Researcher: Which surface of the target does this nanobody cover?

Modeller: A mostly helical face of holo-[acyl-carrier-protein] synthase from Candidatus Omnitrophota, along with adjoining loops and a short stretch of strand. It mixes hydrophobic side chains with many charged ones. Every structure and outcome here is computed, and none is measured.

Researcher: The target sequence is MNNILGIGIDALSIPRFSAAVEKNSKKFFKKIFTAEEIEHGKTKKIISTHMAGKFAGKEAVKKALPEGALIGLKWRDIEILNNKDGKPYVILHGRARKLKEKYKVSEIFISISHTDDTAIANAVVIGG

The starting binder is EVQLVESGGGLVQAGGSLRLSCVASGITIEFNELAWYRQPPGNERDWVATIFRDRTVYADSVKGRFTVSRDNAKNTLYLQMNSLEPEDTATYYCWDNVYEIWGQGTLVTVSS

Predicted starting complex, target first:
Amino acid sequence: MNNILGIGIDALSIPRFSAAVEKNSKKFFKKIFTAEEIEHGKTKKIISTHMAGKFAGKEAVKKALPEGALIGLKWRDIEILNNKDGKPYVILHGRARKLKEKYKVSEIFISISHTDDTAIANAVVIGG
Amino acid sequence: EVQLVESGGGLVQAGGSLRLSCVASGITIEFNELAWYRQPPGNERDWVATIFRDRTVYADSVKGRFTVSRDNAKNTLYLQMNSLEPEDTATYYCWDNVYEIWGQGTLVTVSS
């Protein structure tokens, strides 16, 4: 049975996100992103835009997951990678994976876009 | 050095109000999940409220009386406490989930 369990959207300032990454550097970046996400970001022409988009994506997924506003969901537990066509997809770990199992999530769809200074993402969680 | 420093605690009569501050240094907090906890005398540390971007969540015991907020320009987390009761007496701590660090705490005493 394929039902929409939740929808999430997030938008953020790319310049302000980039400034936060610069000021907080190693700890912030490694606490937010997995090693795989970081390596993929290094292949992009504009890494700050790419990583801001993934941060917005993680927020959108947290909003879309049932109980996703629970305290203790780690940012790294919502991993966003890209296939060969560049389309993003989501892998859940830790507590987020337990939410996926609890609510029998079958699919999480995500879309990420940006302007020069704003990253936006949405997420749709399917299951039931 | 990364630090969170709470302030604004003190003695207040029941029914009164206080505003706590948590100033962050060595980090910026705009994109972090931040929380207030409290530890009543002789008890364990209890969750009070969390703020994450545009969302706030409160413990049932404080909902409607406490408001968490932040000022990104001042790198400061706030807790506005209204209609205080003696059971709100505790040391209040701020917590940053990204860096997994605590402040040193600020004591709030509510007298009857």

Numbering runs sequentially along each chain, not by an antibody scheme. Each trial mutates the best binder so far, the parent. Would E33G in CDR1 with T50F in CDR2 change how it binds?

Modeller: Yes, predicted binding is weaker. Glycine gives up the salt bridge from binder E33 to target K62, while F50 lies against target I71 as threonine did. Binder R53 and D54 also lose salt bridges. Lost charge pairing is a plausible cause, though the mutations are not separated.

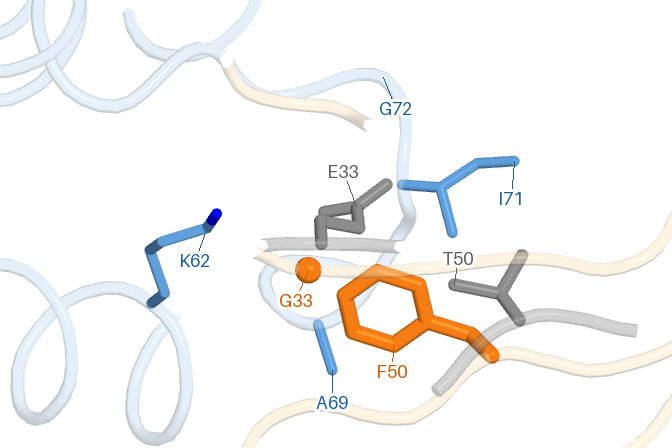
T50F and E33G near target K62 and I71, with old side chains gray, new ones orange and target residues blue. These views use one predicted model apiece and draw its polar contacts as dashes; only those that persist from model to model count as bonds in the text.

Researcher: Does T28Y in CDR1 strengthen the hold?

Modeller: Yes, in the prediction, and it becomes the parent. Tyrosine keeps the packing on target K23 and the backbone hydrogen bond to target N24, losing only threonine's other bond to N24. A broad ring may suit the lysine's long hydrocarbon stem, but CDR2 contacts shift too.

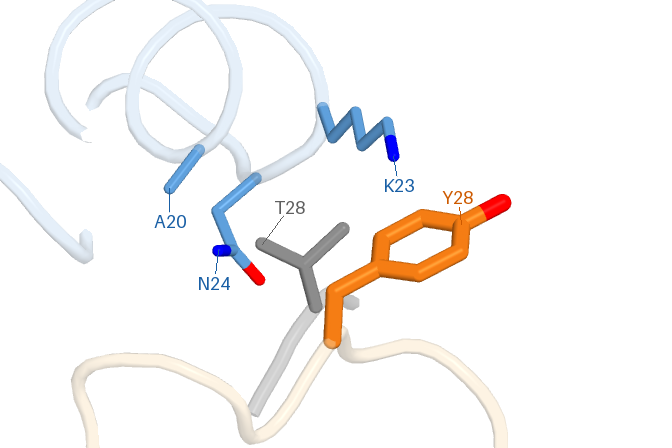
T28Y beside target A20, K23 and N24.

Researcher: Imagine a version differing only by R55K in CDR2 and E100G in CDR3. How would its affinity compare?

Modeller: Predicted affinity is lower. Binder R55 has a salt bridge to target E59 and a hydrogen bond to the target A69 backbone, whereas lysine just rests on target K63. Glycine removes binder E100's salt bridge to target K74. Either loss could matter.

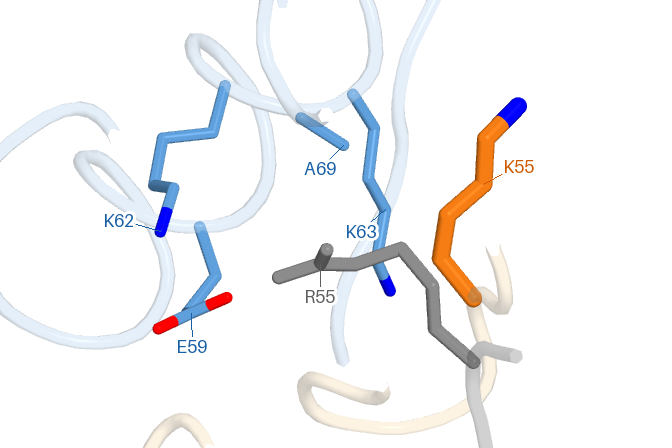
R55K near target E59, K62, K63 and A69.

Researcher: How would you characterise the impact of F31L in CDR1 on the bound state?

Modeller: The modelled bound state is about as stable, so the parent stays. Leucine no longer reaches target L12 and R16 but still meets F17, A20 and F55. A smaller hydrophobic side chain appears sufficient for this patch.

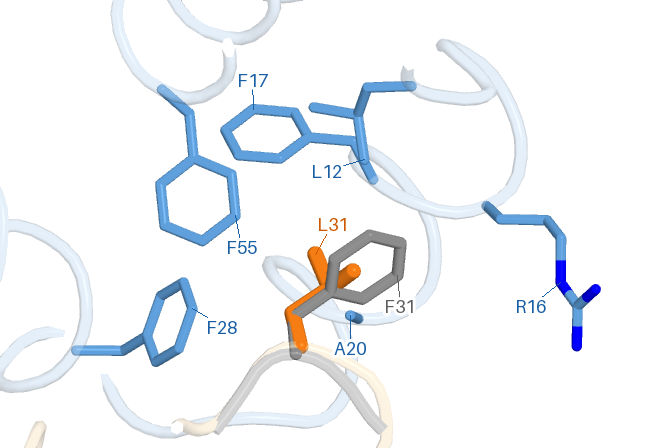
F31L among target L12, R16, F17, A20 and F55.

Researcher: Is the variant with V57F in CDR2 and E100P worse at binding than the parent?

Modeller: Yes, it is predicted to be worse. F57 adds target A69 to valine's contact with L70, but proline forfeits the salt bridge to target K74. Binder N97, V98 and Y99 lose contacts too, so proline may distort CDR3, though it is not tested alone.

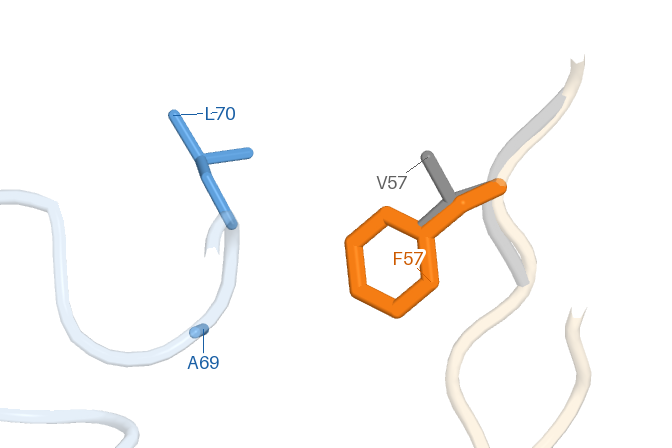
V57F by target A69 and L70, with the old binder laid onto the new pose.

Researcher: Would Y28K bind any differently?

Modeller: Yes, more weakly in the model. Lysine retains tyrosine's contacts with target K23 and N24, while binder F52 loses its packing on target F55, E59 and W75. A positive charge beside K23 may be unwelcome, but the local contacts do not explain the drop.

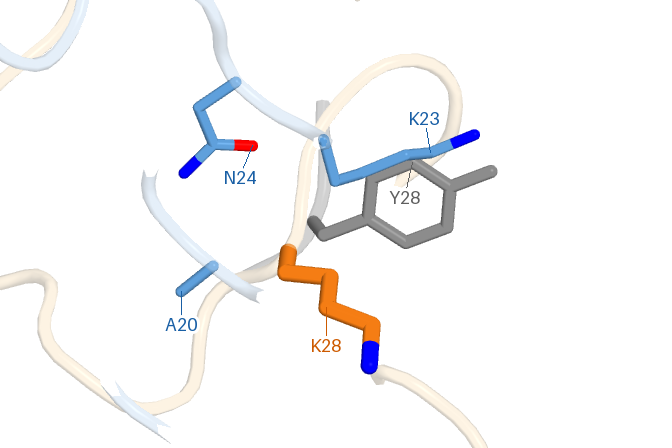
Y28K beside target A20, K23 and N24.

Researcher: Does Y28T with Y99F in CDR3 strengthen binding?

Modeller: No, predicted binding stays roughly where it was. Threonine regains its extra hydrogen bond to target N24. F99 loses tyrosine's bond to that residue but lies against target N24, K27 and F28. Since T28Y helped earlier, Y99F may be offsetting its reversal. The parent keeps both tyrosines.

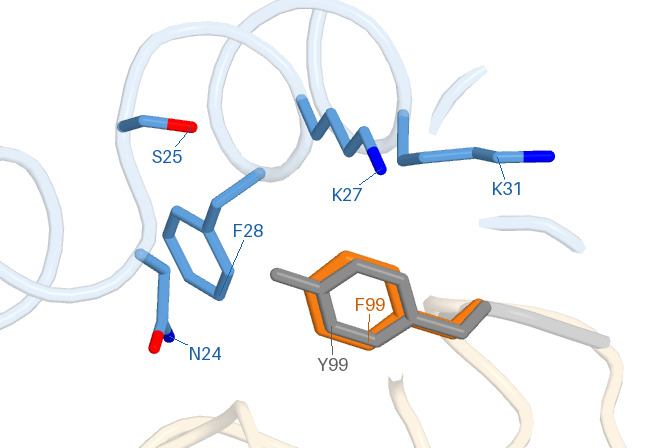
Y99F near target N24, K27 and F28.

Researcher: Suppose the only differences are Y28N and, in CDR2, R53V. How does affinity compare?

Modeller: It is predicted to be much lower. N28 preserves the contacts with target K23 and N24. Valine, however, loses binder R53's salt bridge to target D10 and hydrogen bond to the target A11 backbone, and only grazes E59. That points to the arginine, without isolating it.

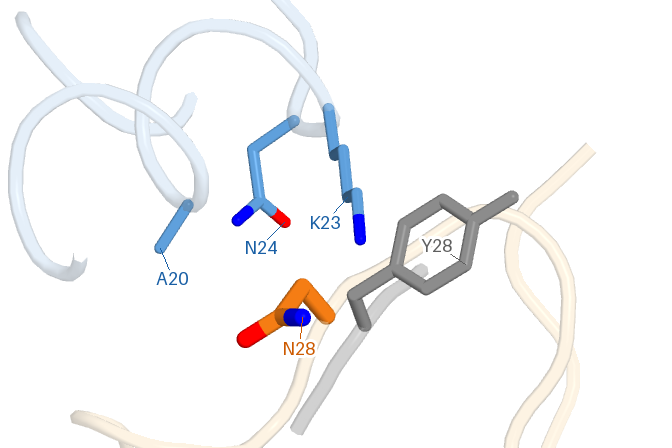
Y28N beside target A20, K23 and N24.

Researcher: What do F31R and Y99E together do to the bound state?

Modeller: They destabilise it greatly in the prediction, leaving no reliable pose. Binder F31 sits in the hydrophobic patch around target F17, and binder Y99 lies on target F28. Putting charges on such surfaces is probably costly, but there are no trustworthy new contacts to examine.

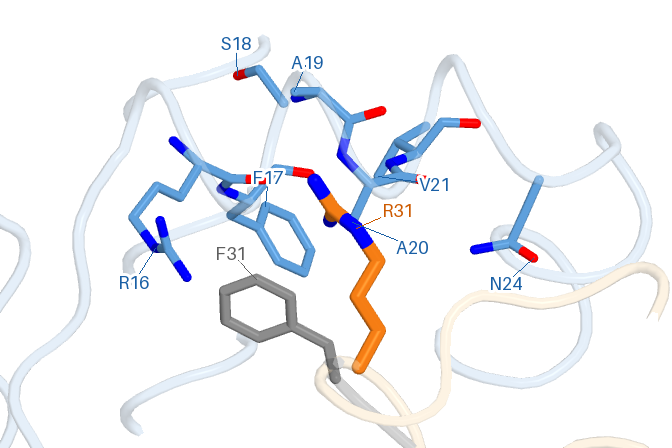
F31R near target R16, F17 and A20, with the variant laid onto the earlier design's pose.

Researcher: Is E30F in CDR1 worse at binding than the parent?

Modeller: Yes, the prediction is worse. Glutamate forms a salt bridge with target R16, and phenylalanine merely leans against it. Packing apparently does not replace the complementary charge.

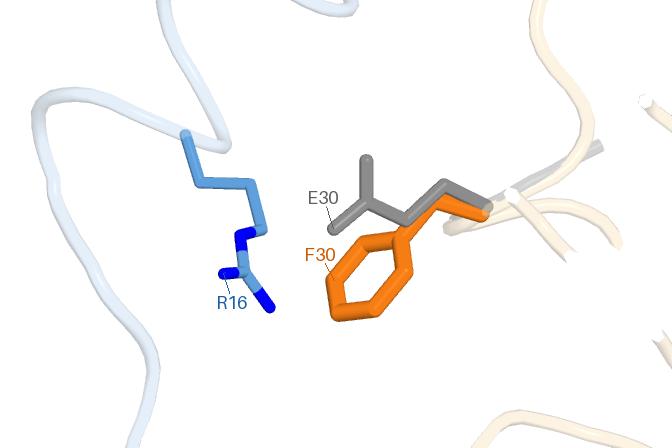
E30F next to target R16.

Researcher: Would F52Y in CDR2 alter binding?

Modeller: Yes, it is expected to bind more weakly. Tyrosine gains hydrogen bonds to target E59 and W75 and trades packing on target F55 for I71. Meanwhile binder V57, N97 and V98 lose their contacts with target L70, L73 and I32, respectively. Accommodating the hydroxyl may cost more than its bonds repay.

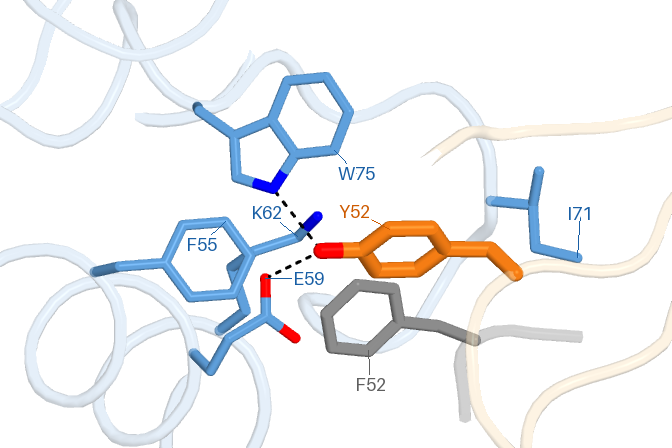
F52Y among target F55, E59, I71 and W75.

Researcher: Does F52L strengthen the hold?

Modeller: No, computed binding is about level, and the parent stays. Of phenylalanine's partners, target F55, E59 and W75, leucine keeps only W75. New contacts elsewhere, including binder W47 on target I71, may compensate. The ring seems dispensable.

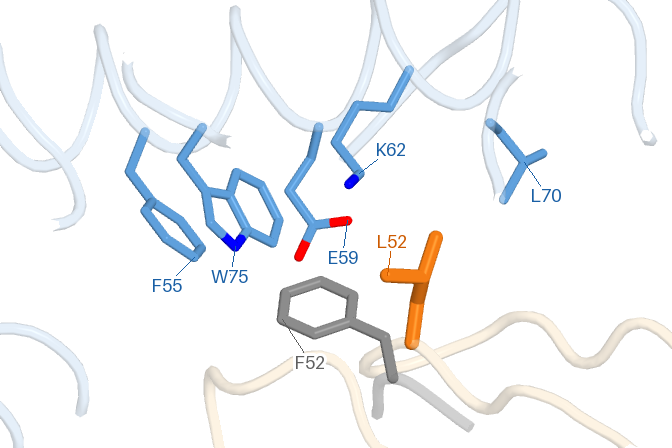
L52, from the F52L mutation, near target F55, E59 and W75.

Researcher: Imagine F52M with V57Y. How would affinity compare?

Modeller: Predicted affinity is higher, and this becomes the parent. Methionine leaves the ring's partners for target K62. Y57 spreads over target E67, L70 and I71, where valine reached only L70, and binder W47 and T50 regain target I71. Fuller coverage of that stretch may explain the gain, though neither mutation can take sole credit.

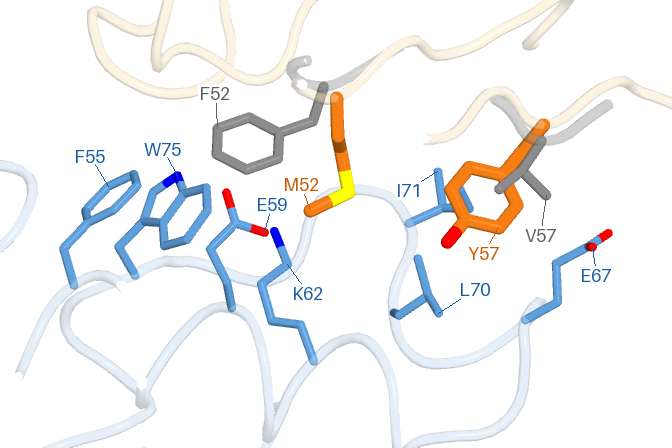
F52M and V57Y near target K62, E67, L70, I71 and W75.

Researcher: How do E33I and, in CDR3, V98L affect the bound state?

Modeller: It is strongly destabilised in the model. I33 touches target W75 but sacrifices the salt bridge to K62 and a hydrogen bond to the G72 backbone. L98 stays on target F28 and K31, gaining a backbone hydrogen bond to K31 but losing I32. Both trials that remove binder E33 fare poorly, which suggests its charge matters, although each has another mutation.

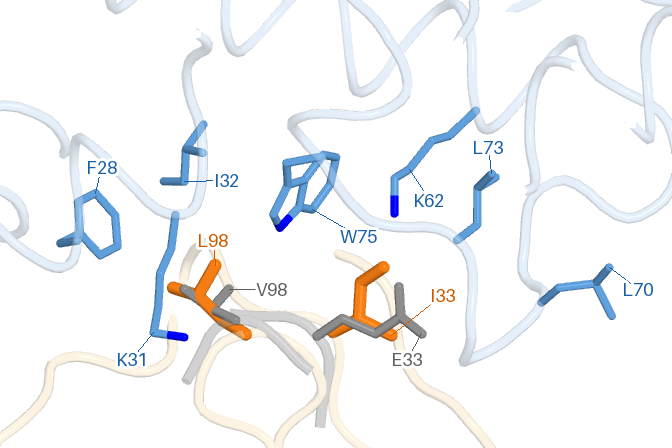
V98L and E33I near target F28, K31, I32, K62 and W75.

Researcher: Is the variant with F31L and R55V worse at binding?

Modeller: No, it is predicted to be better, and it becomes the parent. L31 fits against target F17, A20, F28 and F55. In the outgoing parent, binder R55 has lost its salt bridge and sits beside positively charged target K63. Valine keeps that packing without the like charge. F31L alone was neutral earlier, so relieved repulsion is plausible, but the background has changed.

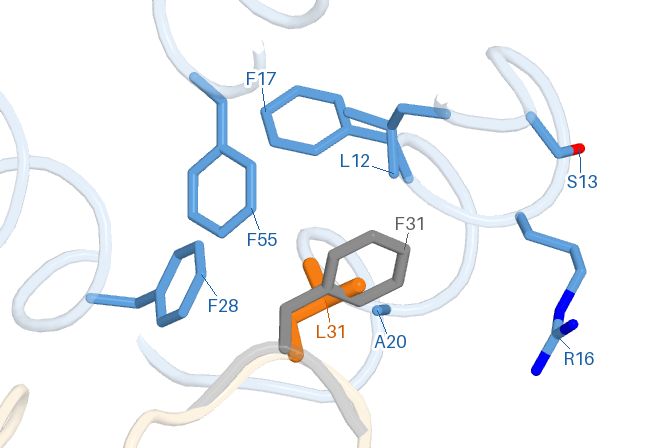
F31L among target F17, A20, F28 and F55.

Researcher: Would L31R bind any differently?

Modeller: Yes, far more weakly by prediction, with no dependable pose. Leucine's partners, target F17, A20, F28 and F55, are all nonpolar and offer nothing to balance a charge. This single mutation suggests arginine here could also account for the earlier F31R and Y99E result.

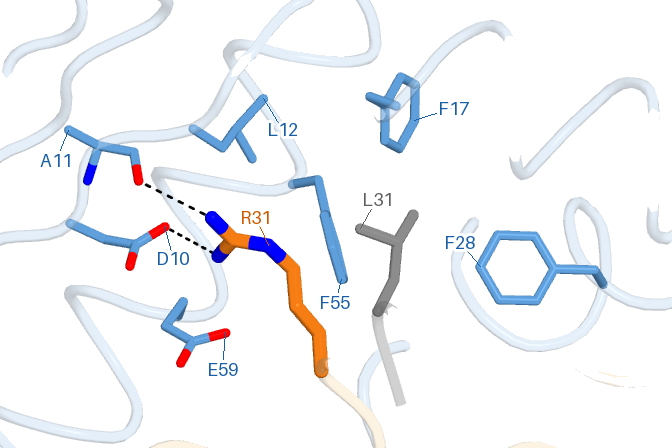
L31R near target L12, F17, F28 and F55.

Researcher: Does Y99N strengthen binding?

Modeller: No, it is modelled as roughly unchanged, so tyrosine stays. Asparagine loses the hydrogen bond to target N24 and only brushes target F28 and K31. Those tyrosine contacts apparently contribute little.

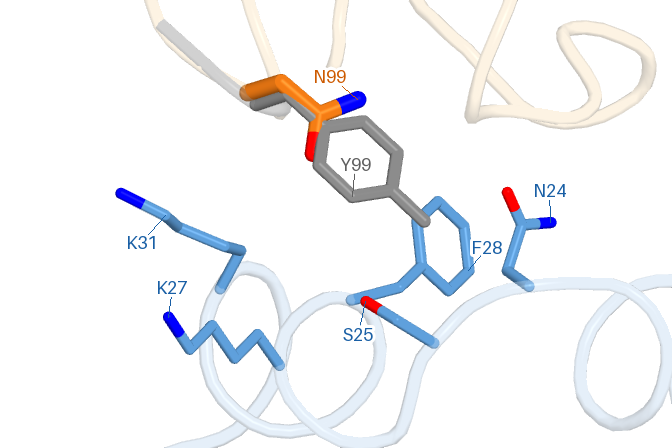
Y99N near target N24, F28 and K31.

Researcher: If the only difference is I27K in CDR1, how does affinity compare?

Modeller: Predicted affinity is comparable, and the parent stays. Isoleucine scarcely reaches target N24. Lysine packs against it, while binder Y28 shifts from N24 to target A20. This looks like a tolerant position at the rim.

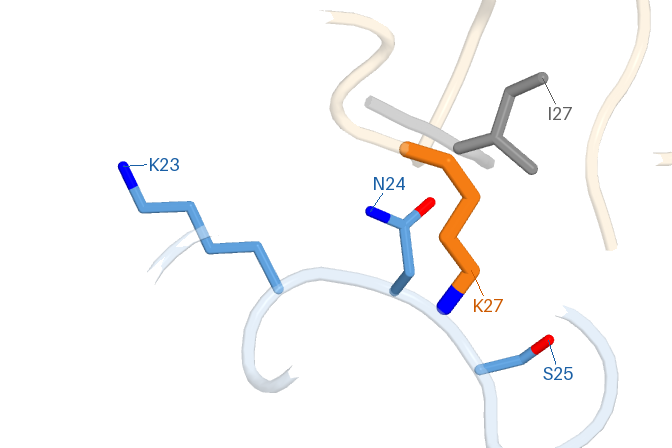
I27K beside target K23 and N24.

Researcher: What is the impact of N97G in CDR3 on the bound state?

Modeller: The computed bound state is destabilised. Asparagine rests on target G72 and hydrogen bonds to the L73 backbone, whereas glycine only skims target W75. Losing that anchor, perhaps with added loop flexibility, probably explains it.

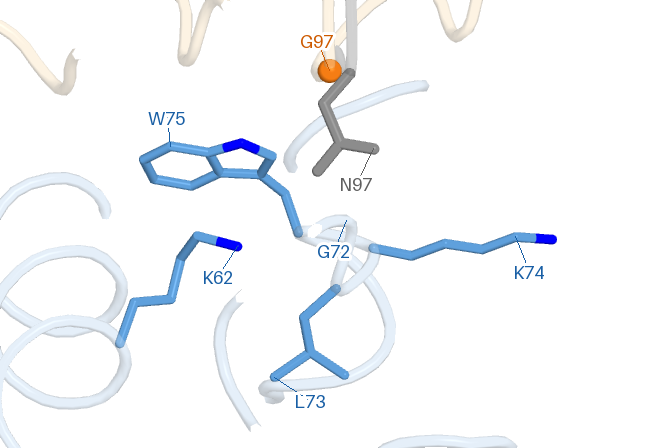
N97G near target G72, L73 and W75.

Researcher: Which design is best overall?

Modeller: The one carrying T28Y, F31L, F52M, R55V and V57Y. It has a confidently modelled interface and is predicted to bind far better than the start. Its sequence is EVQLVESGGGLVQAGGSLRLSCVASGIYIELNELAWYRQPPGNERDWVATIMRDVTYYADSVKGRFTVSRDNAKNTLYLQMNSLEPEDTATYYCWDNVYEIWGQGTLVTVSS

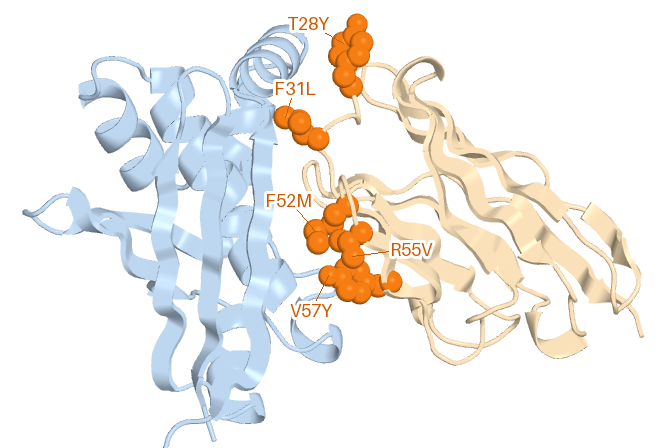
The whole final complex, with the target pale blue, the binder pale orange and side chains that differ from the start as orange spheres.

Researcher: What does this target want from a binder?

Modeller: The predictions favor hydrophobic packing surrounded by matched charges. Binder position 31 needs a nonpolar side chain, leucine or phenylalanine, for the patch around target F17 and F55. Binder E30 should stay paired with target R16, and N97 with the target L73 backbone. Paired mutations also support keeping binder E33 against target K62, R53 against target D10 and E59, and, less clearly, E100 near target K74.

Tyrosine is favored at binder position 28, against target K23. So are binder M52 with Y57, which covers target L70 and I71, and an uncharged V55 beside target K63, though these gains come from pairs. Binder positions 27 and 99 appear more forgiving.

The predictions argue against arginine at binder position 31 above all, and also against lysine at 28, tyrosine at 52, and giving up established salt bridges or backbone hydrogen bonds for extra bulk or flexibility.